User: The target is a BAH domain-containing protein from Kalanchoe fedtschenkoi.

Target sequence: MARRNNAAASSRQVLESLTISYDSININIKVGDDILLKPPRGLAPYVAKVTELTTDCKRGKNNNVQIRGQWYYRPEDAKGGRRSFHGKNELFLSNHVDTQSPESVEGKCKVHTFEEYLELDEVEDTDYFYRLKYDPITQGFDPDRLEV

The starting design, a 93-residue minibinder: RITGPPSLEVTLEDGELRLRFTYDPDDPEARRLEELLQRLERRLNREMAGASLRDQAENLAQSVGVLFRSFLGPEEAERRHESFRRQVRAIVQ

Folding the sequences together gives this model.
């Protein structure tokens, strides 16, 4: 029997986790994790929260794995650019949701709410935070950015 | 939820921005906000030590606004945030 996968016709199934390999290191990804994604050359990695993992599962094997992610924006990539009052590891939570291939993943990080970030005793290089939400279509912030 | 009439003041002392939050110590949410404001002050002074006073004040005002929205209703958060912004403007003017 031919083992033709029909991704459009097969039922998509939800995965609880996914293990991928990057530079010979295994990365385990679960819904709710924050991940780093391969950027254009010369830029910092993209950052996303994993909202769903799906596959075309056949005979217990994962096929055509997709990662649904909610994007965080770096100040450099948002309206107005990076300003001096932005924190070093500050991101903006966006309403932009997209689907990514597992091969785009370069690692994991932790994106905190501002309250969670303030509770950290030690801040590591992979600790990010957000205190603003950003809509890339309207280029608006919630709450509005405030000037002194 | 904050009970009673808490207030947040900002001053400039020895080149550093200082926060003083007056609150009912028997209110557990007010105690939580005070703890976060103390952490915010320390984090700001550490992370922005080389920045101008204006930039530090802008970061502080934005951060306080976020915390007020976490602990207060939207109308009260906006009123207290505007009062705080006026204090900040007076310091950086």
């Amino acid at each position: 029997m031919a083992r033709r996968n029909n991704a459009a016709a097969s039922s998509r199934q939800v995965l609880e986790s996914l293990t991928i390999s990057y530079d010979s290191i295994n990365i385990n990804i679960k819904v709710g994790d924050d991940i780093l994604l391969k950027p254009p050359r010369g830029l910092a990695p993209y950052v996303a929260k994993v909202t769903e993992l799906t596959t075309d599962c056949k005979r217990g094997k994962n096929n055509n794995v997709q990662i649904r992610g909610q994007w965080y924006y770096r100040p450099e990539d948002a309206k107005g650019g990076r300003r001096s009052f932005h924190g070093k590891n500050e991101l903006f939570l966006s309403n932009h949701v997209d689907t990514q291939s597992p091969e785009s993943v370069e690692g994991k990080c932790k994106v905190h709410t501002f309250e969670e970030y303030l509770e950290l005793d030690e801040v590591e290089d992979t600790d990010y935070f957000y205190r603003l939400k950003y809509d890339p279509i309207t280029q608006g912030f919630d709450p509005d950015r405030l000037e002194v | 939820r904050i009970t009673g009439p808490p207030s947040l003041e900002v001053t400039l002392e020895d080149g550093e921005l200082r926060l003083r939050f007056t609150y009912d110590p028997d209110d557990p949410e007010a105690r939580r906000l005070e703890e976060l404001l103390q952490r915010l002050e320390r984090r700001l002074n550490r992370e922005m030590a080389g920045a101008s006073l204006r930039d530090q004040a802008e970061n502080l005002a934005q951060s306080v606004g976020v915390l007020f929205r976490s602990f207060l209703g939207p109308e009260e958060a906006e009123r207290r945030h505007e009062s705080f912004r006026r204090q900040v403007r007076a310091i950086v003017q």

Where does it sit?

Advisor: On the target's helix from Phe114 to Glu119 and nearby stretches around Phe85, Arg131 and Val148. All structures and outcomes here come from a structural model, so they are plausible predictions that no experiment has checked.

User: The first round is R39E. In helix 1, binder Arg39 rests against target Leu118 and Glu119, hydrogen-bonds to their backbones and forms a salt bridge with Asp121. What happens?

Advisor: The modelled interaction gets much weaker. Glu39 keeps only the Leu118 contact, and binder Glu47 loses its hydrogen bond to target Tyr117. A negative charge probably suits this acidic patch poorly. The starting sequence remains the working design.

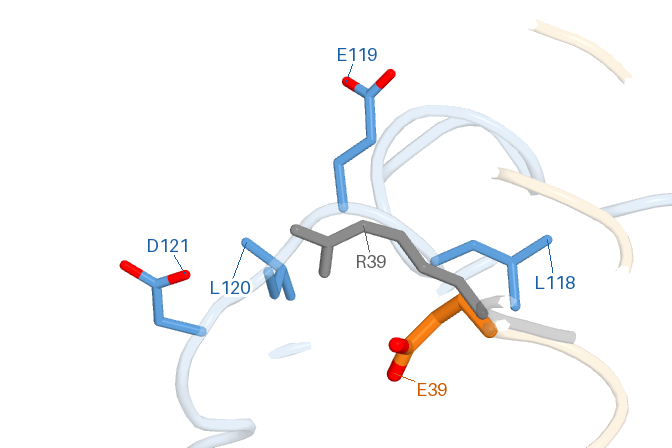
R39E near target Leu118, Glu119 and Asp121, with the old side chain gray, the new one orange and target residues blue. These views use one predicted model apiece and draw its polar contacts as dashes; the text follows the consensus of the predictions, so the two can differ.

User: What about E58L/R85W? Binder Glu58, in helix 2, lies against target Phe85 and Val148, while binder Arg85, in helix 3, grazes Leu146.

Advisor: Predicted strength is about the same, so neither mutation is kept. Leu58 has the same partners, and Trp85 only brushes target Glu147, apparently adding little.

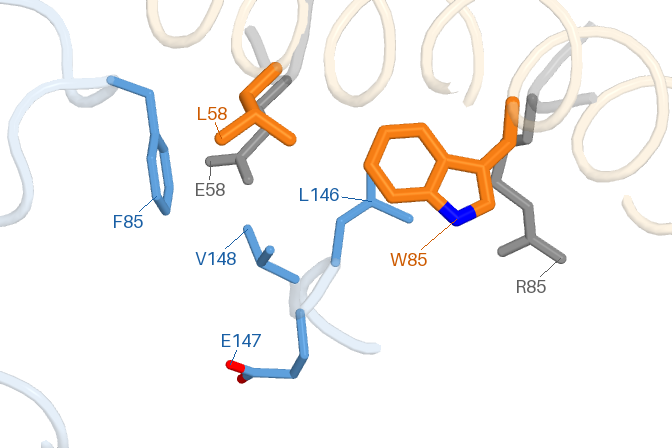
E58L/R85W with target Phe85, Leu146, Glu147 and Val148.

User: And R43K/F71L? Binder Arg43, in helix 1, hydrogen-bonds to the backbones of target Tyr117 and Leu120 and leans on Tyr117 and Leu118. Binder Phe71, in helix 2, skims Glu115.

Advisor: The modelled interaction holds steady, and the working design stays. Lys43 retains the packing and the Leu120 bond, so another long, positive side chain seems able to substitute. Leu71 remains marginal.

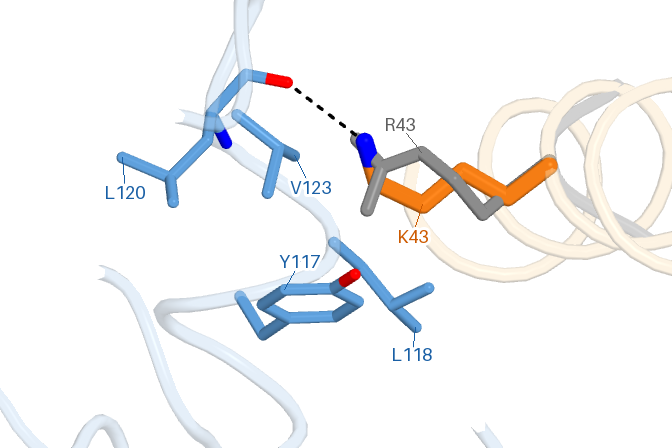
R43K beside target Tyr117, Leu118 and Leu120.

User: R39F/N59R changes binder Arg39, with its bonds around target Glu119, and Asn59 in helix 2, which hydrogen-bonds to target Arg131 and the Phe85 backbone.

Advisor: This pair greatly weakens the modelled interaction and is dropped. No reliable binding pose emerges. Phenylalanine cannot make arginine's polar bonds, which may matter, but either mutation could be responsible.

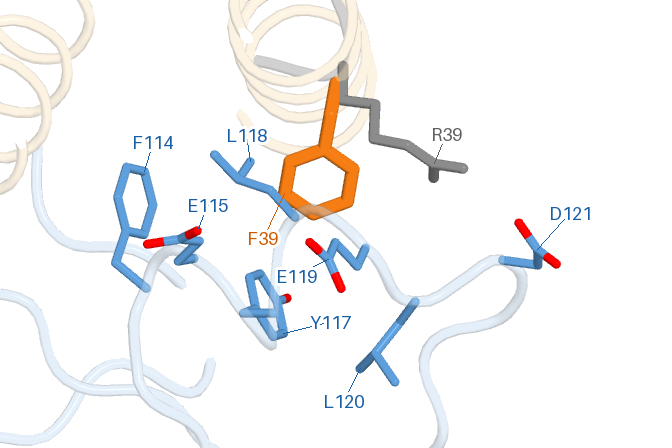
R39F laid onto the earlier design's pose, near target Leu118, Glu119 and Asp121.

User: How does E58V fare, replacing the glutamate against target Phe85 and Val148?

Advisor: There is no real change in the modelled interaction, and it is set aside. Val58 touches both residues, suggesting that this packing needs no charge.

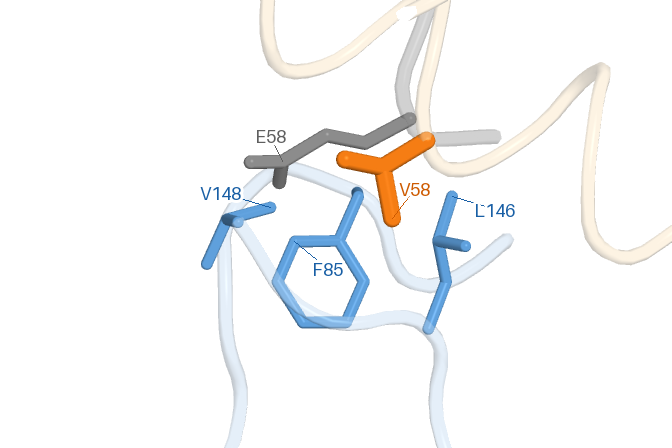
E58V with target Phe85, Leu146 and Val148.

User: And E58K, reversing the charge beside those same two residues?

Advisor: Predicted strength again stays level, so Glu58 remains. Lys58 preserves the packing, and its nearness to the like-charged target Arg83 carries no evident cost.

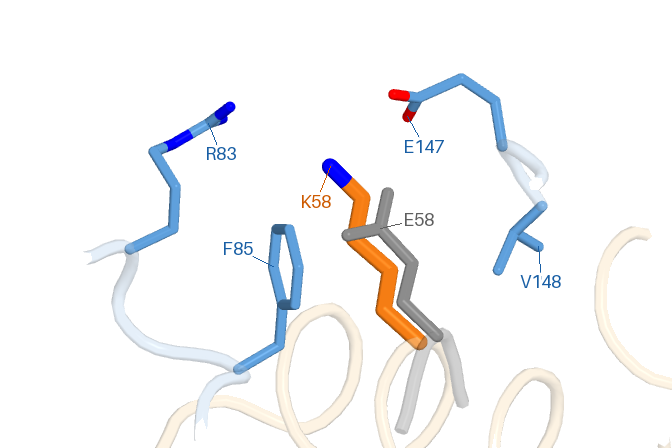
E58K among target Arg83, Phe85 and Val148.

User: Next is D55L/F71M. Binder Asp55, in helix 2, touches and hydrogen-bonds to target Ser84, and Phe71 lightly meets Glu115.

Advisor: The modelled interaction gets weaker, and both are discarded. Leu55 touches Ser84 without the hydrogen bond, while Met71 finds no lasting partner. Their effects cannot be separated.

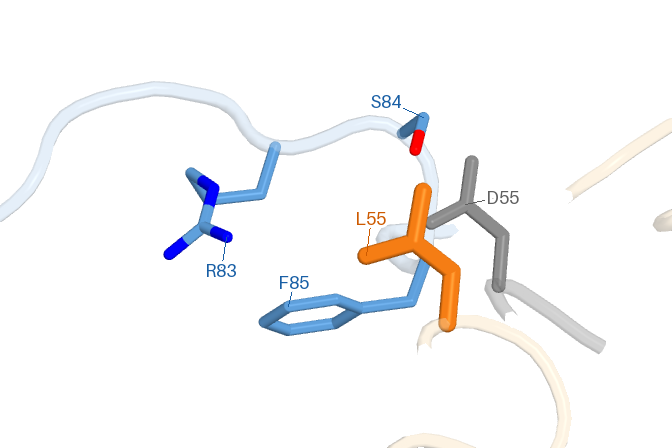
D55L near target Arg83, Ser84 and Phe85.

User: What does D55A do to that contact and hydrogen bond with target Ser84?

Advisor: It makes the modelled interaction stronger and joins the working design. Ala55 still touches Ser84, which now hydrogen-bonds to binder Glu58. Aspartate's bond is evidently dispensable, and a small, helix-favoring residue may fit more easily.

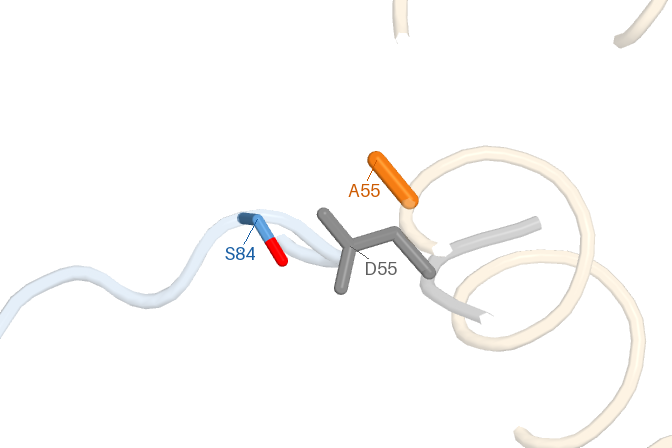
D55A next to target Ser84.

User: Then R43N/R46V, in helix 1. Binder Arg43 bonds to the target backbone at Tyr117 and Leu120, while Arg46 has no consistent contact.

Advisor: A far weaker interaction is predicted, so both arginines stay. Asn43 touches only Leu118, and Val46 makes no stable contact. Binder Glu58 also loses target Ser84, and Leu67 loses Phe114. Asparagine is probably too short for the backbone bonds, though Val46 may contribute.

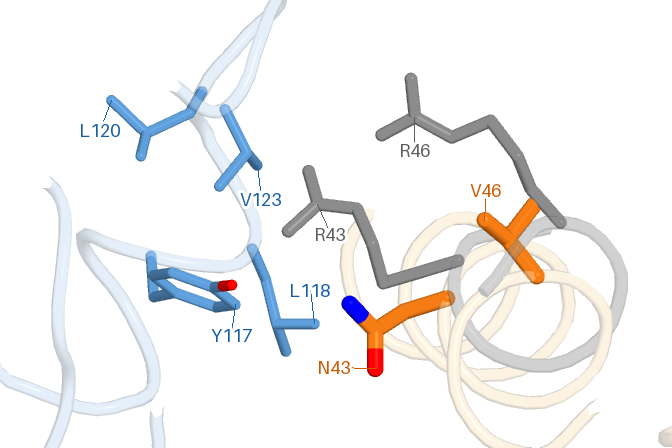
R43N/R46V with target Tyr117, Leu118 and Leu120.

User: What of E58L/L67H? Binder Glu58 contacts target Ser84, Phe85 and Val148. Leu67, also in helix 2, nestles against Phe114 and Leu118.

Advisor: The modelled interaction weakens sharply, with no dependable pose, and the pair is rejected. Leu58 was tolerated in an earlier background, so suspicion falls on placing polar histidine against a hydrophobic patch.

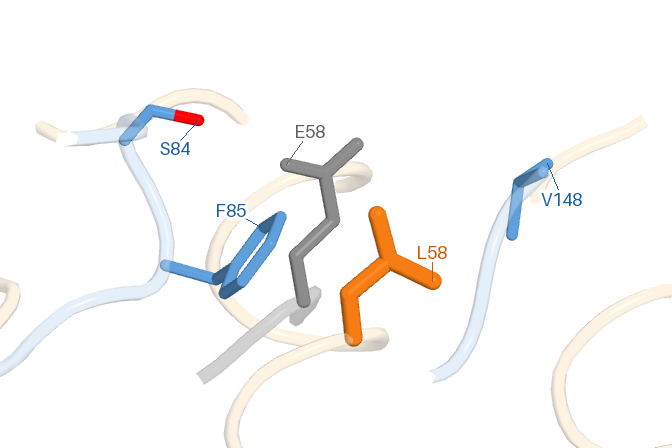
E58L near target Ser84, Phe85 and Val148.

User: Consider A55M/N59R. Binder Ala55 touches target Ser84, and Asn59 lies against Phe85, hydrogen-bonding to its backbone.

Advisor: Predicted strength hardly moves, and the working design is unchanged. Met55 only grazes Ser84, while Arg59 meets target Phe85 and His86 and bonds to the His86 backbone. That tolerance points toward R39F as the earlier problem, although the backgrounds differ.

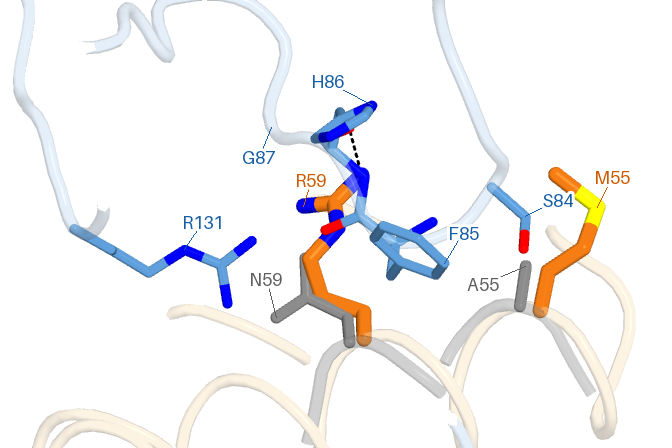
A55M/N59R with target Ser84, Phe85 and His86.

User: R43I/A55S replaces the binder arginine bonded to target Tyr117 and Leu120, and the alanine on Ser84.

Advisor: The modelled interaction becomes much weaker, so neither is retained. Ser55 still touches Ser84, but Ile43 reaches only Leu118. The missing backbone bonds are the likelier cause.

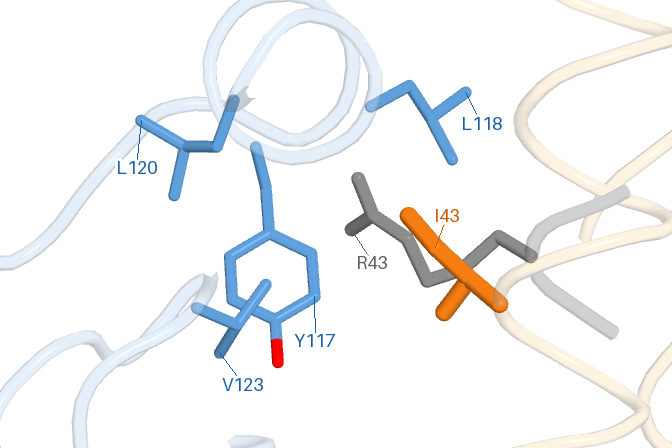
R43I beside target Tyr117, Leu118 and Leu120.

User: And R43M/S63T? Besides Arg43 and its backbone bonds, this changes binder Ser63 in helix 2, which touches target Phe114 and hydrogen-bonds to Arg131.

Advisor: Predicted binding is far weaker, and both are dropped. The model finds no convincing pose. Methionine's side chain cannot donate hydrogen bonds, and threonine's extra methyl might crowd its site, but neither is tested alone.

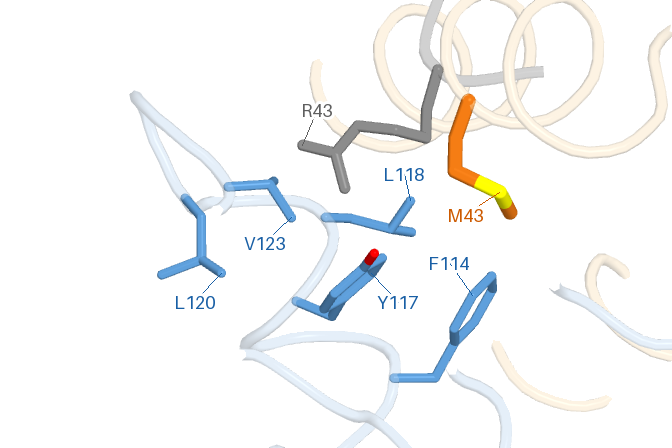
R43M with target Phe114, Tyr117, Leu118 and Leu120.

User: What about R43L alone, at the position bonded to target Tyr117 and Leu120?

Advisor: It weakens the modelled interaction, so Arg43 stays. Leu43 lies against Tyr117 and Leu118 but makes neither backbone bond, and several helix 2 contacts disappear. Hydrophobic packing apparently cannot replace those bonds.

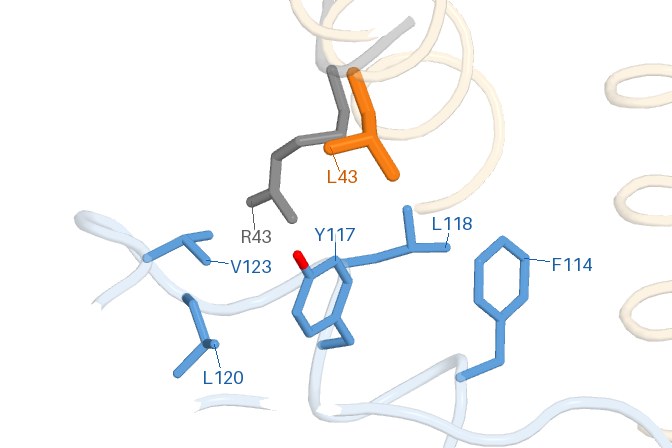
R43L near target Tyr117, Leu118 and Leu120.

User: Now E58T/N59S. Binder Glu58 bonds to target Ser84 and touches Phe85 and Val148. Asn59 touches Phe85 and bonds to its backbone.

Advisor: The modelled interaction gets stronger, and both enter the working design. Thr58 meets target Phe85 and Glu147 and hydrogen-bonds to the Val148 backbone, while Ser59 hydrogen-bonds to Arg131. Binder Met48 gains contact with Phe85, Leu40 replaces Leu67 against Phe114, and Arg32 adds a salt bridge to Glu115. The smaller pair may let the binder settle differently, with the credit shared.

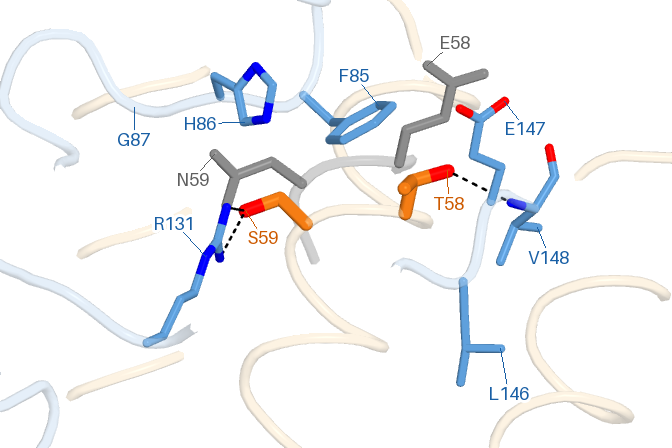
E58T/N59S with target Phe85, Arg131, Glu147 and Val148.

User: How about Q62I/F71Y? In helix 2, binder Gln62 rests on target Phe85 and Arg131, and Phe71 just reaches Glu115.

Advisor: Here the predicted interaction strengthens, and the pair is carried forward. Ile62 adds target Leu146 to its partners, and Tyr71 lies against Glu115 and hydrogen-bonds to it. Binder Thr58 trades its Val148 bond for packing. Added hydrophobic contact and the new hydroxyl could each help.

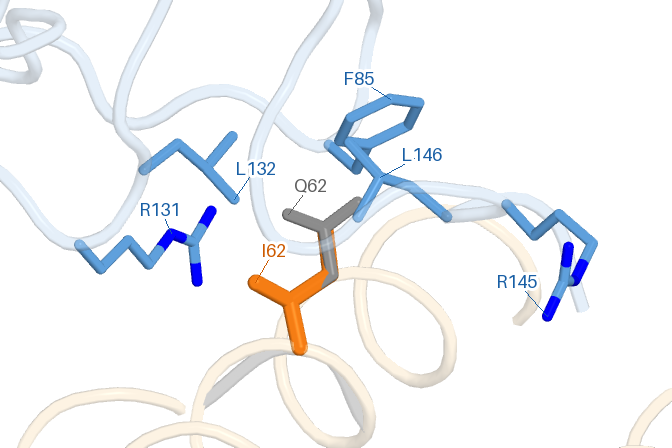
Q62I among target Phe85, Arg131 and Leu146.

User: And L40F/A55V? Binder Leu40, in helix 1, sits against target Phe114 and Leu118, and Ala55 against Ser84.

Advisor: The modelled interaction comes out weaker, so neither is adopted. Phe40 keeps both partners and Val55 adds target Phe85, but binder Glu47 loses Tyr117 and Arg43 stops packing against Leu118. Extra bulk at either site may displace helix 1.

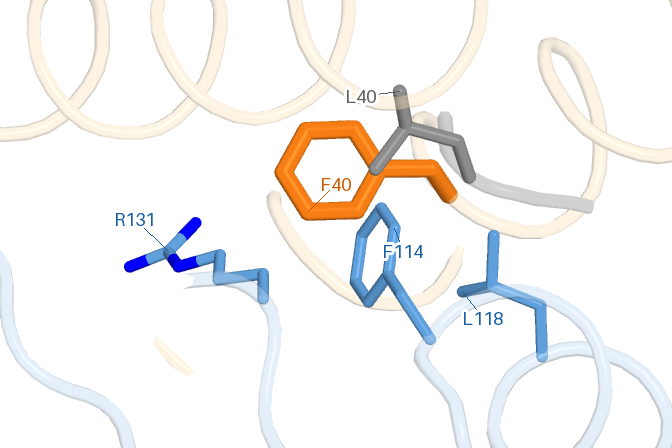
L40F with target Phe114, Leu118 and Arg131.

User: Which design is best overall?

Advisor: The one carrying D55A/E58T/N59S/Q62I/F71Y, whose modelled interaction is much stronger than the starting design's, with a confidently predicted interface.

Final sequence: RITGPPSLEVTLEDGELRLRFTYDPDDPEARRLEELLQRLERRLNREMAGASLRAQATSLAISVGVLFRSYLGPEEAERRHESFRRQVRAIVQ

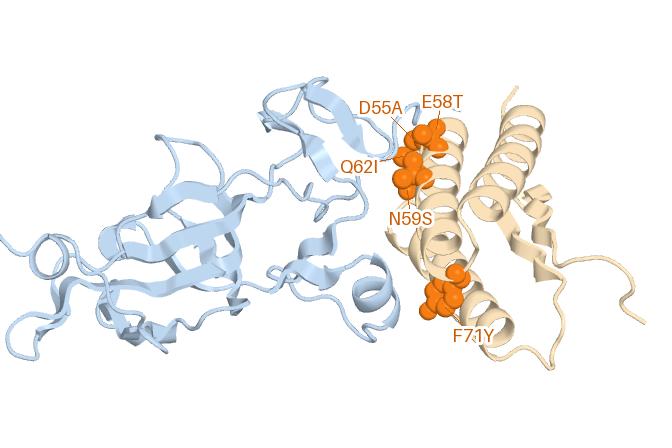
The final complex, target pale blue and binder pale orange, with side chains that differ from the start as orange spheres.

User: So what does this target want from a binder?

Advisor: The predictions favor long, positive hydrogen-bond donors in helix 1: Arg39 by the target's acidic Glu119 and Asp121, and arginine, or possibly lysine, at 43 to reach the backbone around Leu120. Binder Leu40 and Leu67 supply hydrophobic contact across target Phe114 and Leu118.

Along helix 2, they favor alanine at 55 facing target Ser84, and Thr58 with Ser59 near Phe85 and Arg131, although 58 tolerates varied side chains. Ile62 against target Phe85 and Leu146 is favored together with Tyr71 bonding to Glu115.

They argue against an acidic residue at 39 and short or nonpolar residues at 43. Less certainly, because these come only in paired mutations, they disfavor phenylalanine at 39 or 40, histidine at 67, and leucine or valine at 55.